Side-chain replacements in an antibody against immunity protein 50

The target is immunity protein 50 of a polymorphic toxin system from Sphaerotilaceae, possibly a single domain of it: MADRPDLLDYVLFFETEPEWVHSEGWYYGARFSTQRGMDRIIATIAPDEAEFSFEWWQGELLRVRLSSVMASGWEIESSAAKELLRVSFNDERVKFCELQLKPHVRVEWGMSW

The starting binder is an antibody Fv: VH: EVKLEESGGGLVQPGGSMKLSCAASGFTFSGFHMDWVRQSPEKGLEWVAEILDEAHNYAIHYAESVKGRFTVSRDDSKSSVYLQMNSLRAEDTGIYYCSGIEFLYWGQGTLVTVSA VL: QVVLTQSPGIMSASPGEKVTITCSASSSVYLFYWFQQKPGTSPKLWIYSGSKLASGVPARFRGSGSGTSYSLTISRMEAEDAATYYCQQFQYYPYTFGGGTKLEIK

Backbone model:
């Protein structure tokens, strides 16, 4: 996976150290907990397990929970004004998920009919 | 823009004490580990200490050569990390850097000279 | 602790030459960086995770290797590449650096 992000790229995207890293290597699992104002994102990145999952909380209220073991592609767009993670899935119905942390927390996904 | 700036270095006699400060800006300080690294002509780059982020309860690790003599601390409200150095030895002479965001960013360094 | 041994300690290269610097680790690691340092400045992260170029690093640089054997290659030496290069592991405490490779332009 020549173009996939590495651990430092995720540290920069989430703007924090992972709270947990798999003992055999970060690519078997790294969990991040990050805050943007009232929005808290708890995410697990495991490229070598094809795993992408996250929860979006506002205060104590869970807004979104996504979990997938079909992740096949990972792209980060990260700058002072934009933080966007796009995950592609090898799945018949759900094709991608975009998790944006800047300018505000936003989640989008694309379906195939 | 991420910025790290060390201060507090200078000349000190063996056995003396000195406290270094590192002021950080441009990132959410409490979410990152912070490290002290020193450099001398004799030993090159040498990791000194790390203080982990808030989520890891600010756990601390030291290089064996400084353990018991140096104390690292941080104040997240001031976005600052500190290195208290006691019982200084000639071999502690060097440029001291603070570093953060997994060693991506480094300050300019502050010179510590331990000499009689 | 994990000992990093860099080779060579000092080398010279003419403009346009291929340069290879090596770093061997006494134990297998994956949290492995290369730094470039010029006199009077702090180290700069140059290559992370063994192979990814840090922002602003020219494409003539390449990192390769894994485990206990890593290398930094410059495909075509340029005058601005003269610097000291350090390898680092930060997977196991104590974190360690290699002794450095001073690269000079002929």
């Amino acid at each position: 996976m020549a173009d996939r992000p590495d651990l430092l790229d995720y540290v920069l995207f989430f703007e924090t150290e992972p709270e947990w890293v798999h003992s055999e290597g970060w690519y078997y699992g790294a969990r991040f907990s990050t805050q943007r104002g009232m929005d808290r994102i708890i995410a697990t990145i495991a490229p070598d397990e094809a795993e992408f999952s996250f929860e979006w909380w506002q205060g104590e209220l869970l807004r979104v929970r996504l979990s997938s073991v079909m992740a096949s592609g990972w792209e980060i767009e990260s700058s002072a004004a934009k933080e966007l993670l796009r995950v592609s899935f090898n799945d018949e119905r759900v094709k991608f998920c975009e998790l944006q942390l800047k300018p505000h927390v936003r989640v989008e996904w694309g379906m195939s009919w | 823009e991420v910025k790290l700036e060390e201060s507090g270095g200078g000349l000190v006699q063996p056995g003396g004490s000195m406290k270094l400060s590192c002021a950080a800006s441009g990132f959410t300080f409490s979410g990152f580990h912070m490290d002290w690294v020193r450099q001398s002509p004799e030993k090159g780059l040498e990791w000194v200490a790390e203080i982990l982020d808030e989520a890891h309860n600010y756990a601390i690790h030291y290089a064996e050569s400084v353990k018991g003599r140096f104390t690292v601390s941080r104040d997240d409200s001031k976005s600052s990390v500190y290195l208290q150095m006691n019982s200084l030895r000639a071999e502690d002479t060097g440029i001291y850097y603070c570093s953060g965001i997994e060693f991506l960013y480094w300050g300019q360094g502050t010179l510590v000279t331990v000499s009689a | 602790q994990v000992v990093l041994t860099q080779s060579p300690g000092i080398m010279s290269a003419s403009p346009g030459e291929k340069v290879t610097i090596t770093c061997s680790a006494s134990s297998s690691v994956y949290l492995f960086y290369w730094f470039q340092q010029k006199p009077g400045t702090s180290p700069k992260l140059w290559i992370y995770s063994g192979s990814k170029l840090a922002s602003g690093v020219p494409a003539r640089f390449r990192g390769s290797g894994s485990g206990t054997s890593y290398s930094l290659t410059i495909s075509r030496m340029e005058a601005e590449d003269a610097a000291t290069y350090y390898c680092q592991q930060f997977q196991y405490y104590p974190y360690t650096f290699g002794g450095g490779t001073k690269l000079e332009i002929k």

Residues are numbered sequentially along each chain. The target site is rich in acidic residues. It includes a loop from Asp3 to Asp6, a helix bearing Leu8, Asp9, Val11 and Leu12, a loop from Glu15 to Pro18, strand residues Glu19 and Val21, and a stretch from Gly25 to Tyr27. The heavy chain mainly covers Val11 to Glu19, while the light chain meets Arg4 to Asp9 and the area around Trp26.

All structures and binding effects here are computed, and none is measured in an experiment. Each mutant is compared with the reference, the best design up to that point.

Mutant 1. What does heavy-chain H33F do in CDR-H1? Prediction: Affinity is about the same. His33 rests against target Glu17, and phenylalanine does likewise. Either flat ring seems to serve, which suggests that the polar nitrogens of histidine are not essential. The starting design remains the reference.

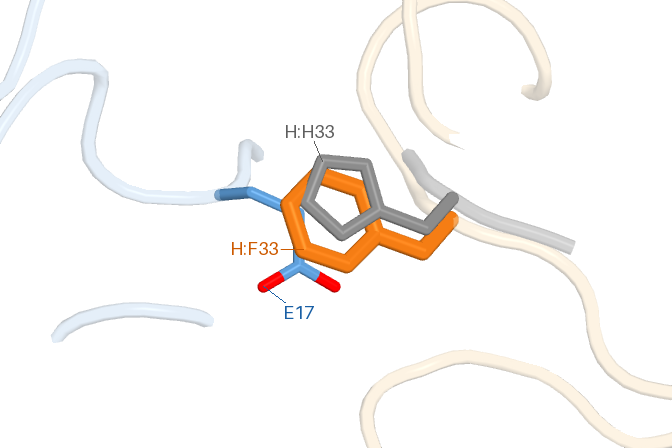
Heavy-chain H33F beside target Glu17, with the old side chain gray, the new one orange and target residues blue. In every panel, a dashed line is a polar contact in that particular model; only those that persist from model to model count as bonds in the text.

Mutant 2. How does heavy-chain H56Y fare in CDR-H2? Prediction: Affinity falls sharply. His56 packs against target Glu19, but with tyrosine the complex has no reliable modelled arrangement. The larger ring may not fit there, though without trustworthy contacts this is a guess. His56 stays.

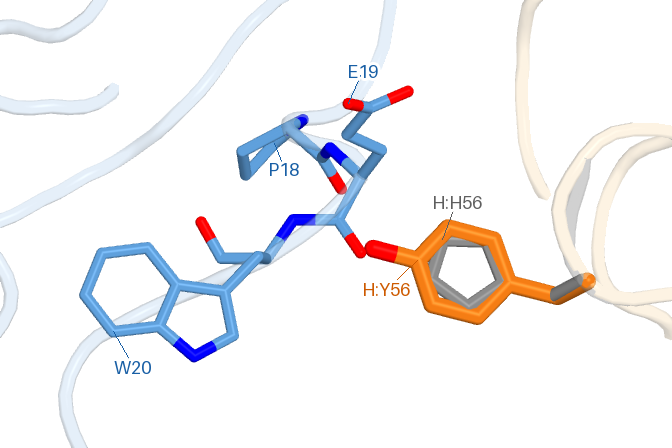
Heavy-chain H56Y, laid onto the reference pose, near target Pro18, Glu19 and Trp20.

Mutant 3. What follows from heavy-chain I101V in CDR-H3? Prediction: Affinity hardly moves. Ile101 only grazes target Leu8, Val11 and Leu12, as does valine. The carbon that is removed probably contributes little to covering this hydrophobic patch, and the reference is unchanged.

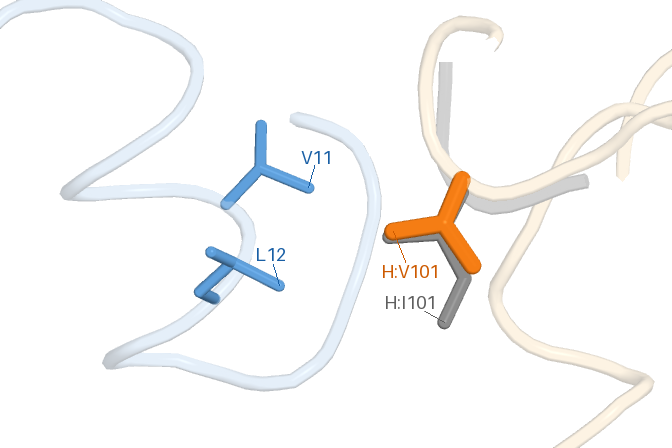
Heavy-chain I101V near target Val11 and Leu12.

Mutant 4. What happens with heavy-chain D53N in CDR-H2? Prediction: Affinity rises. Asp53 lies at the fringe of target Glu17, and asparagine lightly touches both Thr16 and Glu17. The replacement keeps nearly the same shape while removing a negative charge. Since the contacts remain faint, the likely benefit is less repulsion from the acidic loop, an effect that does not require tight packing. This mutant becomes the reference, and Asn53 is carried forward.

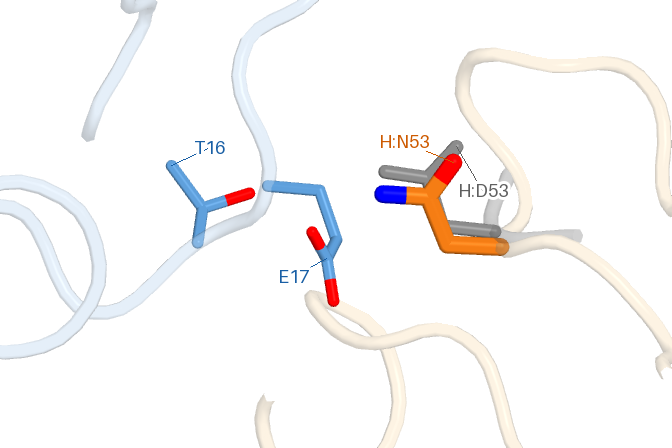
Heavy-chain D53N near target Thr16 and Glu17.

Mutant 5. How does heavy-chain H33K compare? Prediction: Affinity is much lower. Lysine packs against target Glu17, as histidine does, and its backbone forms a hydrogen bond to that residue. Heavy-chain Thr28 also gains a hydrogen bond to target Glu15. However, heavy-chain Glu102 loses its packing on target Val11, and light-chain Tyr30 loses target Tyr27. A long, flexible cation may suit this spot less well than a ring, despite the nearby acid. His33 is kept.

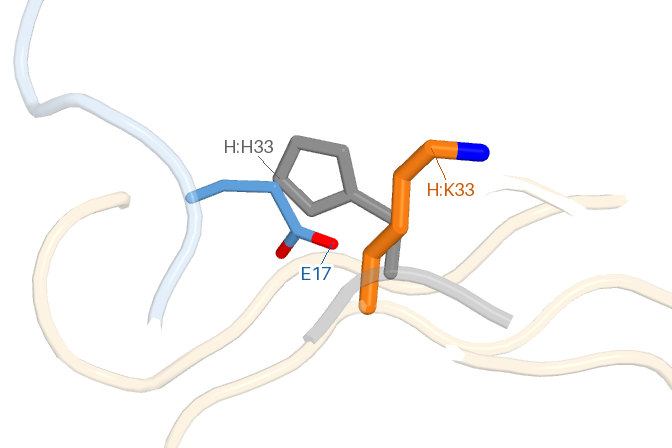
Heavy-chain H33K beside target Glu17.

Mutant 6. What is the effect of heavy-chain L104W in CDR-H3? Prediction: Affinity drops steeply. Leu104 sits against target Leu12, whereas tryptophan meets Leu8 and the binder shifts on the target. Both side chains are hydrophobic, so size and shape are the likely problem: the indole may be too bulky for the place leucine fills. Leu104 remains.

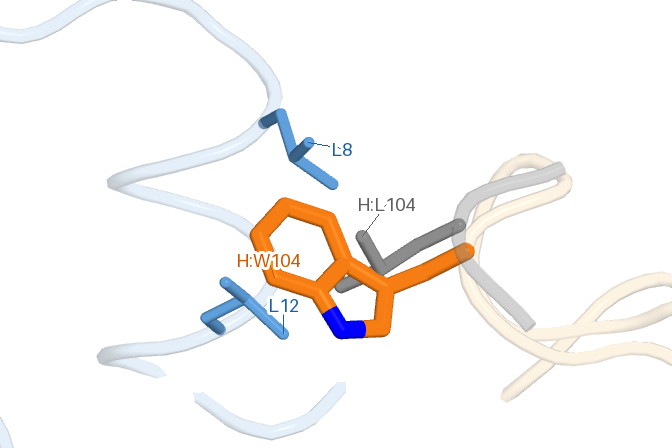
Heavy-chain L104W with target Leu8 and Leu12.

Mutant 7. What does light-chain Y33N do in CDR-L1? Prediction: Affinity is essentially unchanged. Tyr33 just brushes target Leu8, and the shorter asparagine makes no consistent contact with the target. So marginal a contact appears to be dispensable. The reference retains Tyr33.

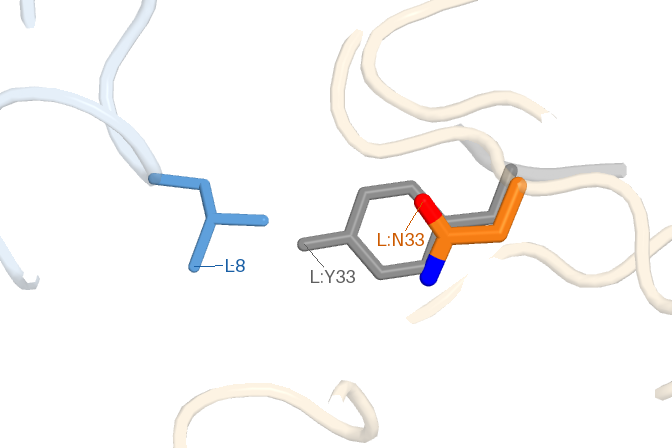
Light-chain Y33N near target Leu8.

Mutant 8. How does light-chain Y30F fare in CDR-L1? Prediction: Affinity stays about level. Tyr30 lies against target Gly25, Trp26 and Tyr27 and forms a hydrogen bond to the Trp26 backbone. Phenylalanine lacks the hydroxyl, loses that bond, and packs against Val21, Glu24, Gly25 and Trp26. Light-chain Lys52 also stops packing on target Asp6. Ring contacts may compensate for the losses, but the replacement is not adopted.

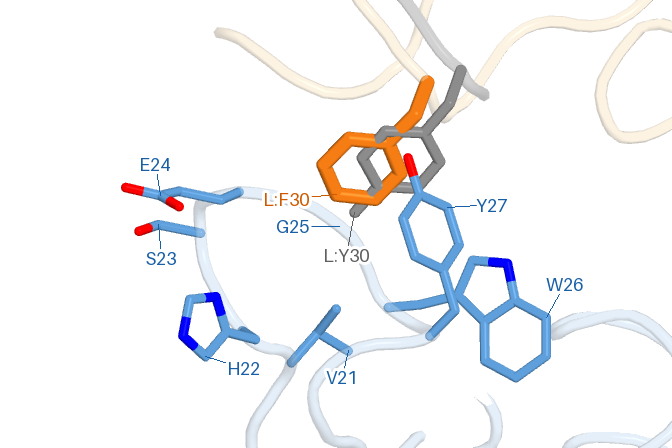
Light-chain Y30F beside the target stretch from Val21 to Tyr27.

Mutant 9. What comes of light-chain Y33S? Prediction: There is no clear change in affinity. Like asparagine, serine gives up the faint contact with target Leu8 and finds no lasting substitute. Elsewhere, heavy-chain Thr28 gains a hydrogen bond to target Glu15, and heavy-chain Glu102 comes off target Val11. Both small replacements suggest that this ring adds little at the interface. The reference stands.

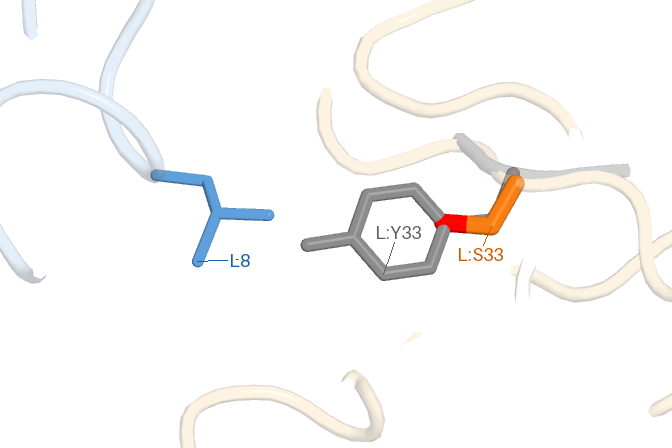
Light-chain Y33S near target Leu8.

Mutant 10. What happens with Y48E in the light-chain framework? Prediction: Affinity is far lower. Tyr48 packs against target Leu8 and Asp9 and forms a hydrogen bond to Asp9. With glutamate, no dependable pose emerges. Plausibly, the replacement removes both a ring and a hydrogen-bond donor while bringing negative charge close to Asp9, although these effects cannot be separated. Tyr48 stays.

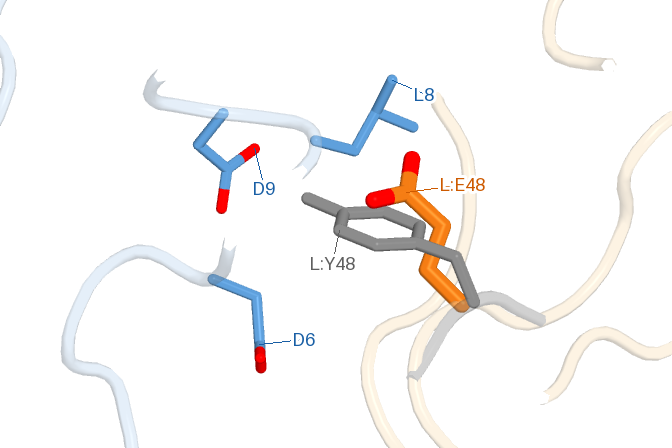
Light-chain Y48E, laid onto the reference pose, near target Asp6, Leu8 and Asp9.

Mutant 11. How does heavy-chain T28S compare in CDR-H1? Prediction: Affinity holds roughly steady. Threonine and serine each make only glancing contact with target Glu15. The methyl group that distinguishes them seems unimportant at this edge of the site, and Thr28 is retained.

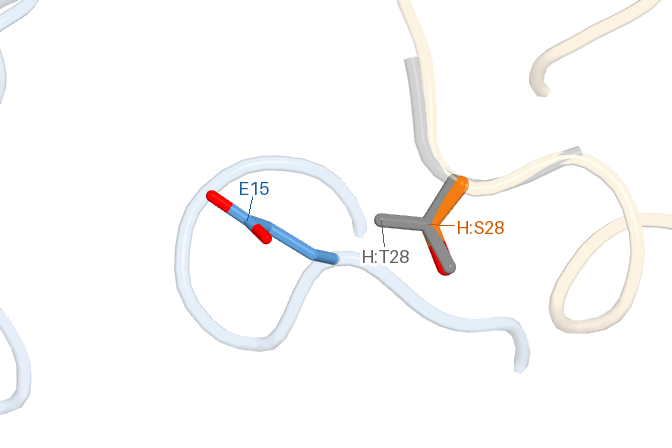
Heavy-chain T28S near target Glu15.

Mutant 12. What about heavy-chain T28I? Prediction: Affinity is again about the same. Isoleucine packs against target Glu15, which threonine scarcely reaches. Added hydrophobic contact with a charged residue apparently offers little, and the position tolerates both polar and nonpolar side chains. The reference does not change.

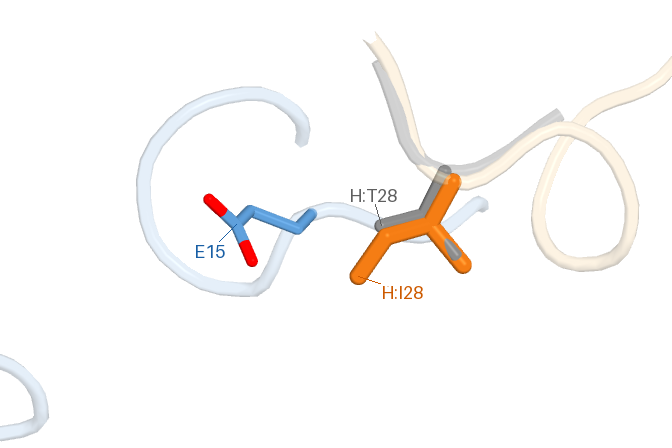
Heavy-chain T28I beside target Glu15.

Mutant 13. What does heavy-chain F32N do in CDR-H1? Prediction: Affinity shows little change. Phe32 packs against target Val11, Glu15, Thr16 and Glu17, while asparagine only skims Val11, Glu15 and Glu17. Heavy-chain Glu102 also loses its packing on Val11. Meanwhile, heavy-chain Thr28 gains a hydrogen bond to Glu15, and light-chain Lys52 forms a salt bridge with target Asp6. These gains may offset the losses, or the ring may matter less than its contacts suggest. Phe32 remains.

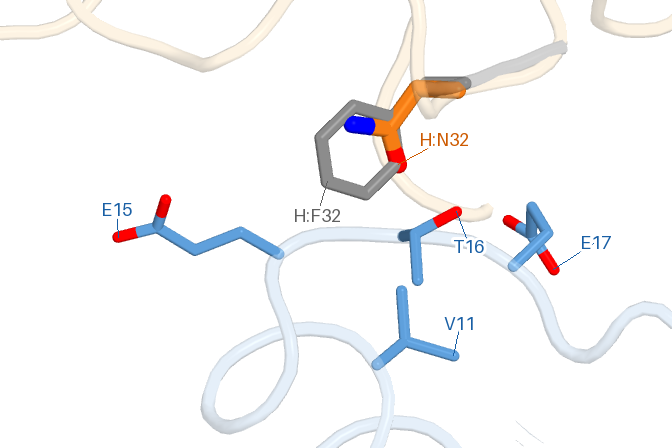
Heavy-chain F32N with target Val11, Glu15, Thr16 and Glu17.

Mutant 14. What is the effect of heavy-chain H33R? Prediction: Affinity falls a long way. Arginine keeps histidine's packing against target Glu17, makes a backbone hydrogen bond to it and adds a salt bridge. Light-chain Lys52 gains contact with target Pro5, but heavy-chain Glu102 no longer packs on Glu17. The contacts alone do not explain so large a loss. Together with the lysine and phenylalanine results, it suggests that a compact ring suits this position better than a long cation. His33 stays.

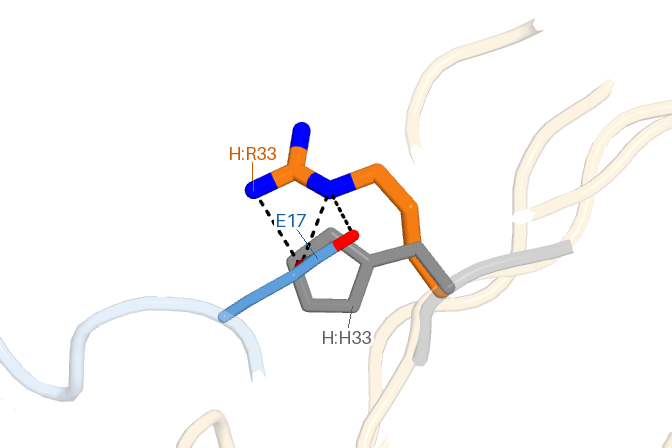
Heavy-chain H33R beside target Glu17.

Mutant 15. How does heavy-chain G31N fare in CDR-H1? Prediction: Affinity is higher. Gly31 uses its backbone to form hydrogen bonds with target Thr16 and the Glu17 backbone. Asparagine preserves these, adds a hydrogen bond to the Glu15 backbone, and packs against Thr16. The gain probably comes from a short, neutral amide extending the hold on the loop without disturbing the existing bonds. This mutant, carrying both Asn31 and Asn53, becomes the reference.

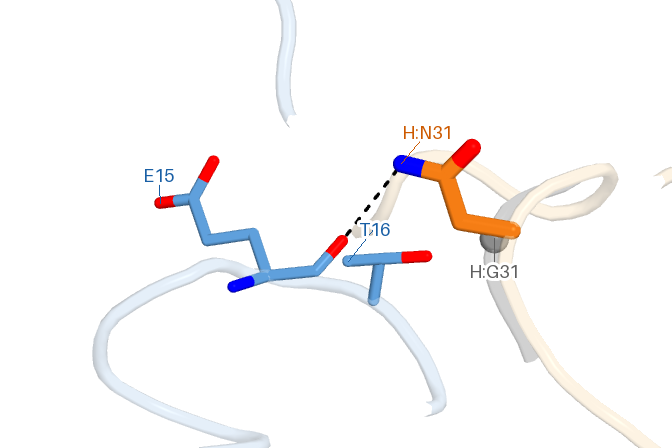
Heavy-chain G31N beside target Glu15 and Thr16.

Mutant 16. What follows from heavy-chain F32Y? Prediction: Affinity falls. Tyrosine keeps phenylalanine's packing against target Val11, Glu15, Thr16 and Glu17 and adds hydrogen bonds to the backbone of Glu15 and Thr16. The contacts therefore do not account for the decline. Since the smaller asparagine is tolerated in an earlier reference, crowding by the longer side chain is one possibility. Phe32 is kept.

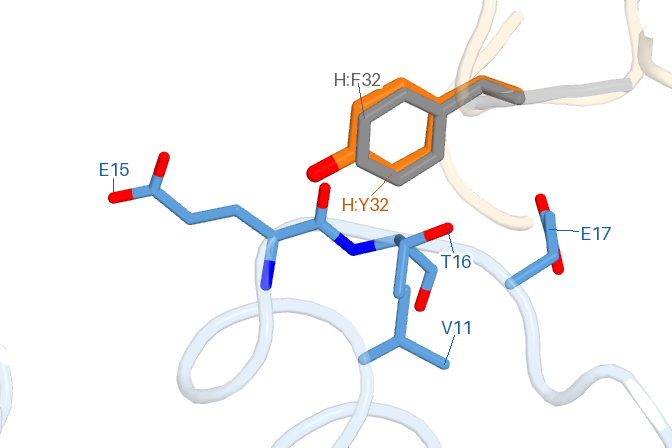
Heavy-chain F32Y with target Val11, Glu15, Thr16 and Glu17.

Mutant 17. What does light-chain Y30F do now that heavy-chain Asn31 is present? Prediction: Affinity is similar to that of the reference. Phenylalanine again loses the hydrogen bond to the target Trp26 backbone, along with the Tyr27 contact, and rests against Glu24, Gly25 and Trp26. The hydroxyl thus appears optional in both backgrounds. The reference keeps Tyr30.

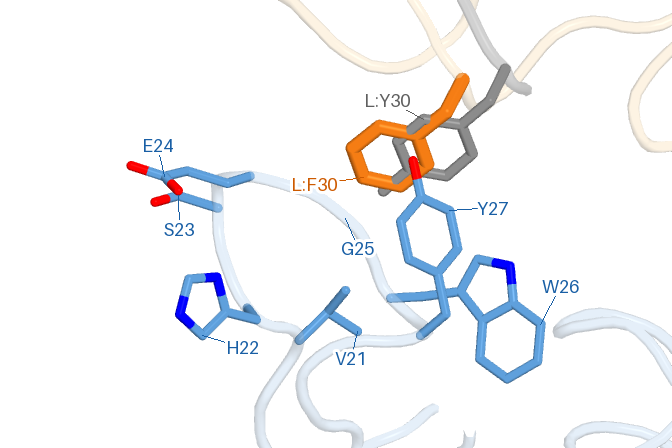
Light-chain Y30F alongside target residues Val21 to Tyr27.

The best design overall combines heavy-chain D53N and G31N, and its predicted affinity is much higher than that of the starting antibody: VH: EVKLEESGGGLVQPGGSMKLSCAASGFTFSNFHMDWVRQSPEKGLEWVAEILNEAHNYAIHYAESVKGRFTVSRDDSKSSVYLQMNSLRAEDTGIYYCSGIEFLYWGQGTLVTVSA VL: QVVLTQSPGIMSASPGEKVTITCSASSSVYLFYWFQQKPGTSPKLWIYSGSKLASGVPARFRGSGSGTSYSLTISRMEAEDAATYYCQQFQYYPYTFGGGTKLEIK

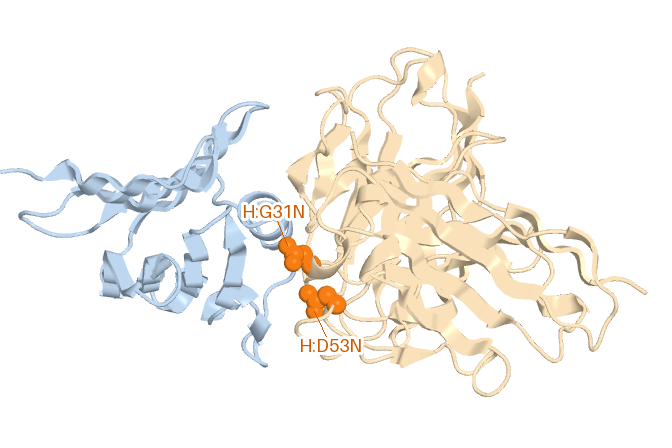
The whole final complex, with the target pale blue, the binder pale orange and the side chains that differ from the start shown as orange spheres.

What does this target want from a binder? The predictions favor short, neutral, polar side chains beside its Glu15 to Glu17 loop. Heavy-chain Asn31 bonds to the loop backbone, and heavy-chain Asn53 takes the place of an acid near Glu17. Around them, the confidently modelled final interface has heavy-chain Phe32 against Val11 and the loop, His33 against Glu17, His56 against Glu19, and Leu104 against Leu12. Position 33 accepts histidine or phenylalanine, while positions 56 and 104 do better with their original residues than with the larger aromatics tried.

On the light chain, the predictions favor Tyr48 against target Leu8 and Asp9, and accept either tyrosine or phenylalanine at position 30 beside Trp26. Light-chain Ser49 forms a hydrogen bond to target Asp6, and Lys52 bonds to the Arg4 backbone and pairs with Asp9, but neither is tested by replacement. Nor is heavy-chain Glu102, which packs on target Leu8, Val11 and Glu17 despite sharing the charge of Glu17. Heavy-chain positions 28 and 101 and light-chain position 33 tolerate the changes tried.

The predictions argue against lysine or arginine at heavy-chain 33, tyrosine at heavy-chain 32 or 56, tryptophan at heavy-chain 104, and glutamate at light-chain 48. On this acidic surface, an added salt bridge or hydrogen bond does not by itself ensure higher predicted affinity.